Biochemist: The target is a YigZ family protein from Cellvibrionaceae, and the binder is an 82-residue minibinder.

Target: MSTYQTIAAPSQFHYEEKRSEFIAFIFPVTNREAALEHLDTLKMKYPDARHYCWAYLIGNPQQPLTAAFNDDGEPSGTAGKPMLHVLTQRGAGDCCAVVVRYFGGIKLGAGGLVRAYGQAVSKALDEAQWVDVVPMQRIIVIAPYEDEPHIRHFLSLYQGTIIEQNYSDTVSLTIELASSSAATFSKEVVQKTAGRAHCKKP

Starting binder: MSDERLSIDLPEIQAGLRGVDYEALTEPEDAYDAIEDILADAIEALGLEDAPPATIRRVYSQIKDVVFRRAYEANRAARRRQ

Computed backbone of the complex, before any changes:
Amino acid sequence: MSTYQTIAAPSQFHYEEKRSEFIAFIFPVTNREAALEHLDTLKMKYPDARHYCWAYLIGNPQQPLTAAFNDDGEPSGTAGKPMLHVLTQRGAGDCCAVVVRYFGGIKLGAGGLVRAYGQAVSKALDEAQWVDVVPMQRIIVIAPYEDEPHIRHFLSLYQGTIIEQNYSDTVSLTIELASSSAATFSKEVVQKTAGRAHCKKP
Amino acid sequence: MSDERLSIDLPEIQAGLRGVDYEALTEPEDAYDAIEDILADAIEALGLEDAPPATIRRVYSQIKDVVFRRAYEANRAARRRQ
């Protein structure tokens, strides 16, 4: 429902801790399949890496549609979980993170791994170009022809767009506008038309 | 120029490879932890923290191949005893 943020284009950062290398990649994605395709591409590009840990968060970070993570052979909870936590805390929706790791010769321990995976993702997000995602909603407005000008006026005020229009014995407009405006728009349209118009979901 | 001071043939690494309980490496994370232990302990014991990254990656990969092969063989033998 609320506006949230994502990134406009892939981002990456090469993080180093005690000579271990954590190469973080952040990709904008809208589904699990796209996230896993990026992972497969990175496995081909970095075929000799030790670990390919990942996390994704789809939708609003405050109420995700779906989220998942994988430690890919790191100790449980030391890689993918910290990465998902950073995506959540930074407010990065519709994102996946992949960290490609090379061992540097010095053990980090579980606490060090948690910090390094988190820092790698956080620094990659620092390099990213952030953009707003405005959740959109569709409404069908049905009204007498005489009320169409009023409906179009309110649509303009709420910066909505017409997706489809059908003219029969009534006017039927399928519109798209910000989800946060949908209830208020519907209420005002019904009030302005004295109840002649009604709004329904597509 | 490679750093020949770090090699899988070092007594420290070979001793580490012999000391692993390969039947106990039933999860991937256990195997990776053993690999890191072997290499990190050898580097520390020999003062080789400044070895080139390419050398460390190569030796790591060699240790990994040995550990996973031995773990596979040990687990296969254990299943045959059942």

Where do they meet?

Structural biologist: Binder helices 2 and 3 and their connecting loop cover target strands and loops, where F103, G104 and G105 lie among charged residues such as R19, E21, R50, R101 and K107. All structures and binding outcomes here are computed, not measured.

Biochemist: What happens with E29S, I35V and D37T?

Structural biologist: E29 contacts target P75 and the S76 backbone, I35 has no lasting partner, and D37 pairs with target K107. Predicted affinity increases, making this mutant the incumbent, the design that subsequent mutations build on. S29 only grazes the target, while T37 hydrogen-bonds to K107. No single mutation can take the credit.

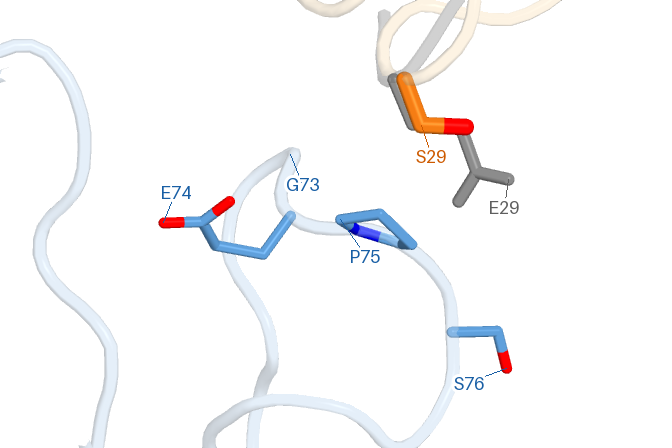
E29S beside target G73 to S76, with the old side chain gray, the new one orange and target residues blue. In every panel, a dashed line is a polar contact in that particular model; the text follows the consensus of the predictions, so the two can differ.

Biochemist: And Y32F, A40I and E49H?

Structural biologist: Y32 rests against target H51 and G73, A40 against K107, and E49's backbone bonds to target R19. Predicted binding is sharply reduced. No reliable pose emerges, so contacts cannot explain why.

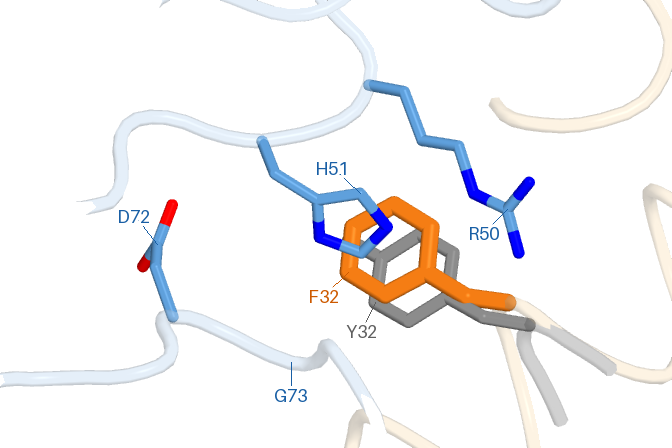
Y32F with target R50, H51, D72 and G73.

Biochemist: What about P53R, in helix 3?

Structural biologist: The proline only brushes target R19 and E21. This mutation is predicted to be beneficial and is kept. Arginine forms salt bridges with target E16 and E21, which probably outweigh its proximity to the positive R19.

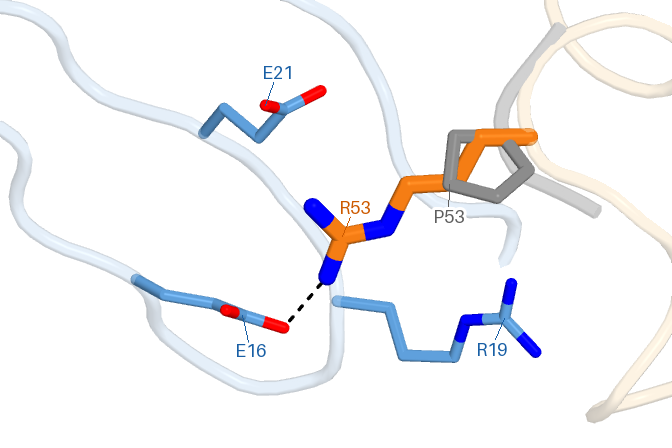
P53R with target E16, R19 and E21.

Biochemist: And K64A, further along that helix?

Structural biologist: K64 lies against target R50, positive against positive. The mutant scores above the incumbent and replaces it. Alanine hardly reaches R50, but binder S61 gains a backbone hydrogen bond to it, and binder D65 a salt bridge. Removing the lysine likely relieves repulsion and lets its neighbors engage.

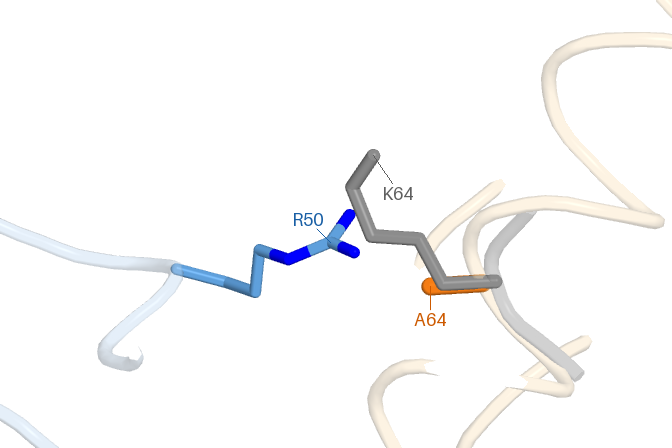
K64A beside target R50.

Biochemist: What does E36K do?

Structural biologist: E36, in helix 2, pairs with target R101 and contacts F103 and K107, near the negative E74. Predicted affinity decreases steeply. There is no dependable pose, but the reversal plausibly turns attraction to R101 into repulsion.

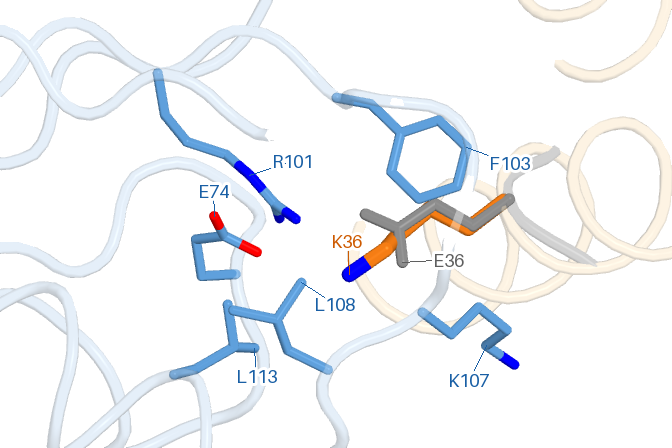
E36K laid onto the earlier design's pose, near target E74, R101, F103 and K107.

Biochemist: How about T37W, D50W and R57L?

Structural biologist: T37 bonds to target K107, D50 skims R19, and R57 bridges target E21 and D48 while touching Y102. The mutant scores far below the incumbent. The tryptophans lie against K107 and R19, and leucine against D48 and Y102. Trading polar bonds for bulk may be costly, even though binder E36 gains a salt bridge to K107.

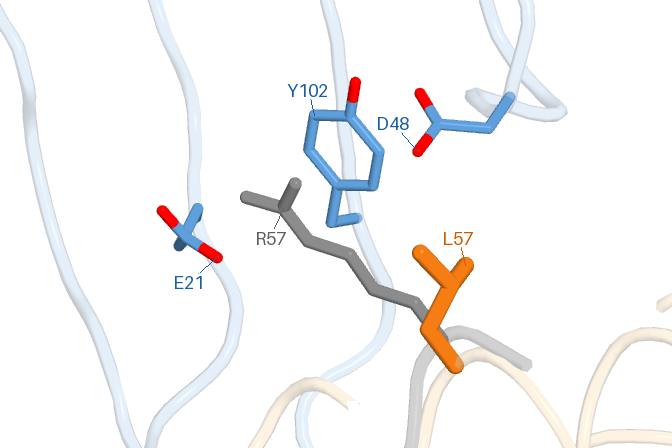
R57L with target E21, D48 and Y102.

Biochemist: And L39F, E49F and A51I?

Structural biologist: L39 touches target F103, while binder loop residues E49 and A51 hold target R19 through their backbones. The combination is predicted to impair binding. Those backbone bonds survive and F39 also reaches target G105, but binder I43 loses G105 and binder R57 loses its D48 bridge. The larger side chains may displace their neighbors.

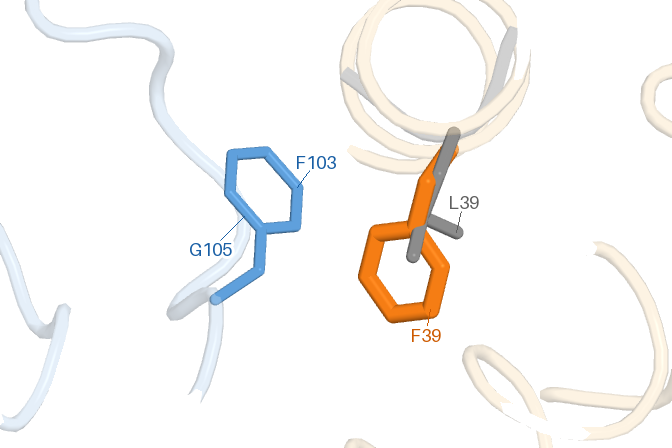
L39F beside target F103 and G105.

Biochemist: What of S29E, A64K and D65S?

Structural biologist: S29 grazes target G73 to P75, A64 hardly meets target R50, and D65 pairs with that arginine. Predicted binding is greatly reduced. E29 regains target P75 and S76, but lysine again abuts R50, which loses its bonds to binder positions 61 and 65. That disruption is the likely cause.

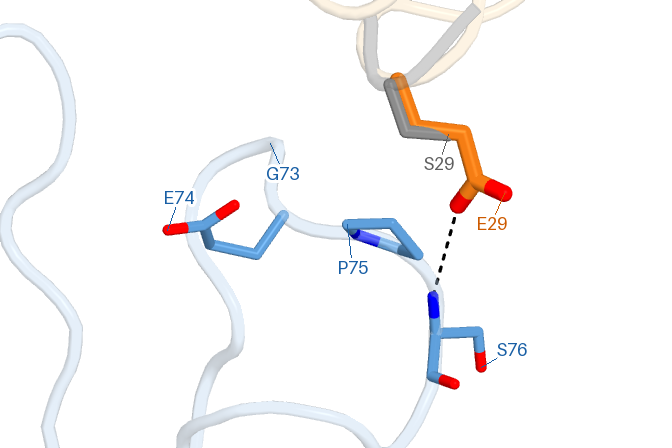
S29E with target G73, E74, P75 and S76.

Biochemist: And S29E with P52D and S61V?

Structural biologist: S29 again makes only glancing contact, P52 has no regular partner, and S61 hydrogen-bonds to target R50. Predicted binding is essentially unchanged, so the incumbent stays. E29 reaches target P75 and S76, D52 stays unengaged, and V61 leans on R50 without those bonds. Gains and losses may cancel.

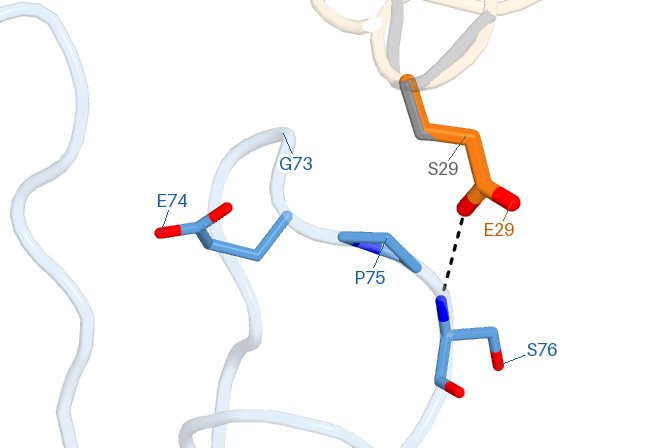
S29E alongside the target stretch from G73 to S76.

Biochemist: How does I56W fare?

Structural biologist: I56, in helix 3, sits on target G104. The mutation is predicted to be deleterious. Tryptophan spreads onto target R19 and G105 too, while binder I43 loses G105, suggesting crowding over these glycines.

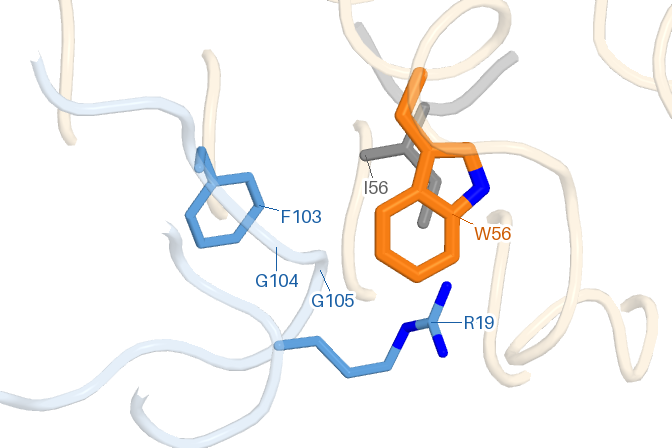
I56W with target R19, F103, G104 and G105.

Biochemist: What about Y32I, A40G and I43V?

Structural biologist: Y32 currently touches target R50, H51 and G73, A40 meets K107, and I43 covers G105. Predicted affinity decreases substantially. I32 misses R50, G40 and V43 scarcely reach the target, and binder S61 loses its R50 bonds. Shrinking three side chains probably loosens the fit of helix 2.

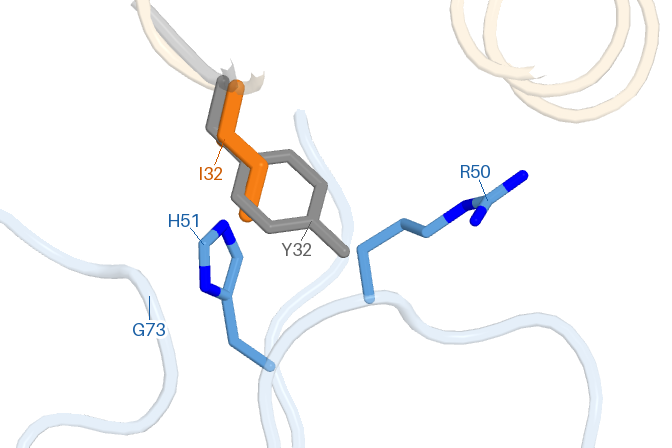
Y32I with target R50, H51 and G73.

Biochemist: And R57I alone?

Structural biologist: R57 pairs with target E21 and D48 and lies against Y102. The mutation is predicted to be neutral and is not kept. Isoleucine loses both salt bridges but contacts D48 and Y102, so packing can apparently compensate.

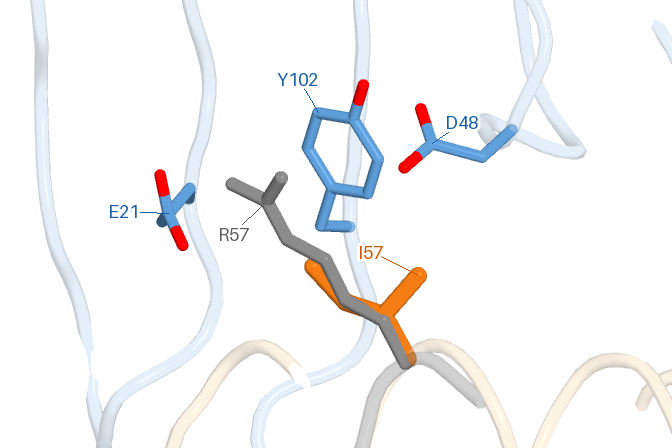
R57I with target E21, D48 and Y102.

Biochemist: What about R57S?

Structural biologist: Starting from those same arginine contacts, this mutant scores below the incumbent. Serine just brushes target Y102, and binder S61 loses a bond to target R50. Position 57 seems to need bulk more than charge. Leucine packs much like isoleucine, so the R57L mutant's drop may owe more to its tryptophans.

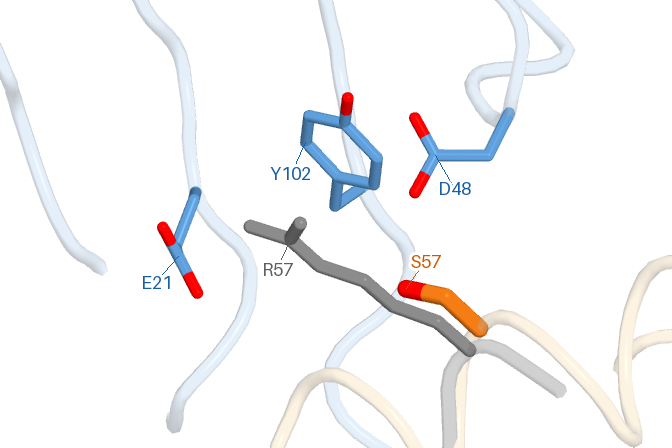
R57S beside target E21, D48 and Y102.

Biochemist: And E36N, E49M and R53M?

Structural biologist: E36 pairs with target R101, E49's backbone holds R19, and R53 bridges target E16 and E21. Together these mutations are predicted to impair binding severely. N36 still touches target F103 and K107, M49 adds target I106, and M53 rests on R19. All three salt bridges vanish, as does binder R57's with target D48, which probably explains the decline.

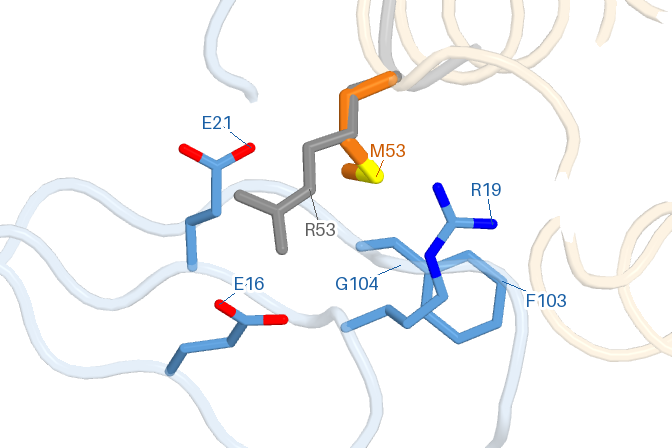
R53M with target E16, R19, E21, F103 and G104.

Biochemist: What happens with D50Q, A51D and S61Y?

Structural biologist: D50 skims target R19, A51's backbone bonds to it, and S61 bonds to target R50. Predicted binding is reduced. The loop contacts persist, and tyrosine lies against R50, keeping the backbone bond but not the side-chain one. The S61V mutant tolerates losing both, so the cause is unclear.

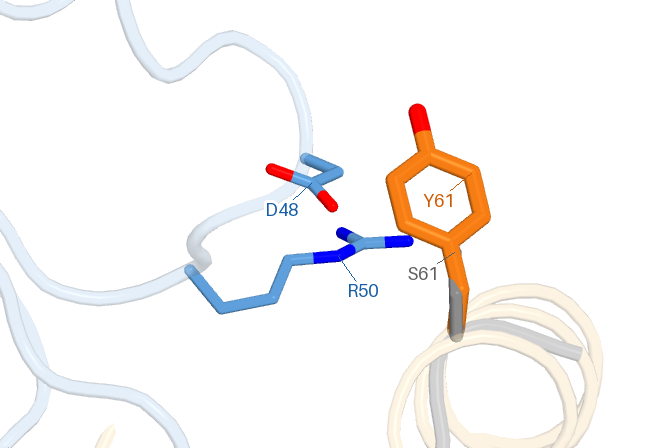
S61Y beside target D48 and R50.

Biochemist: And D50L?

Structural biologist: D50, in the binder loop, has only marginal contact with target R19. The mutant scores about level with the incumbent, which stays. Leucine is just as peripheral, suggesting this side chain contributes little.

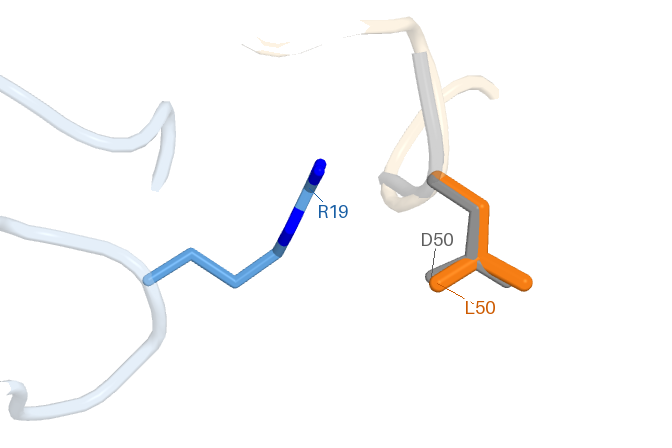
D50L beside target R19.

Biochemist: Which design comes out best overall?

Structural biologist: The one carrying E29S, I35V, D37T, P53R and K64A. It scores far above the starting design, and its interface is confidently predicted.

Final binder: MSDERLSIDLPEIQAGLRGVDYEALTEPSDAYDAVETILADAIEALGLEDAPRATIRRVYSQIADVVFRRAYEANRAARRRQ

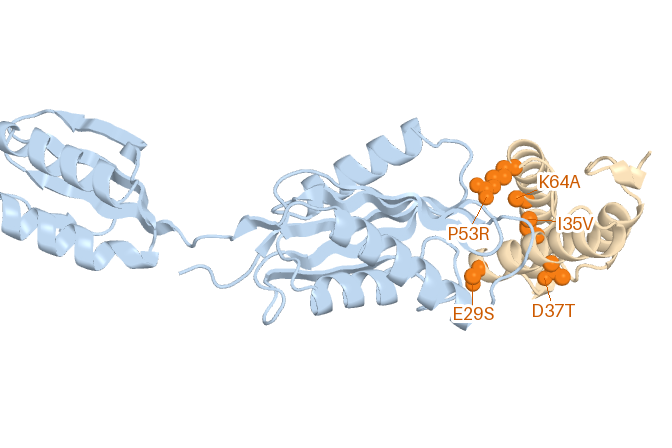
The whole final complex, with the target pale blue, the binder pale orange and side chains that differ from the start as orange spheres.

Biochemist: So what does this target want from a binder?

Structural biologist: The predictions favor matching charge patch by patch: arginine at binder position 53 for target E16 and E21, and glutamate at 36 for target R101. Around target R50, they favor a small, uncharged residue at 64, with binder S61 and D65 supplying polar partners. Binder D33 and T37 engage target K107, though their separate contributions are untested.

They also favor closely fitted packing. Binder Y32 covers target R50, H51 and G73, binder L39 and Y60 meet target F103, and binder I43 and I56 lie over the target glycines. Position 57 suits a side chain large enough to rest on target Y102, such as arginine or isoleucine. The binder loop holds target R19 through its backbone at 49 and 51.

The predictions argue against lysine at 36 or 64, tryptophan at 56, serine at 57, and shrinking 32, 40 and 43 together. Extra contacts from a bulky residue need not improve predicted binding, especially when a neighbor loses its own.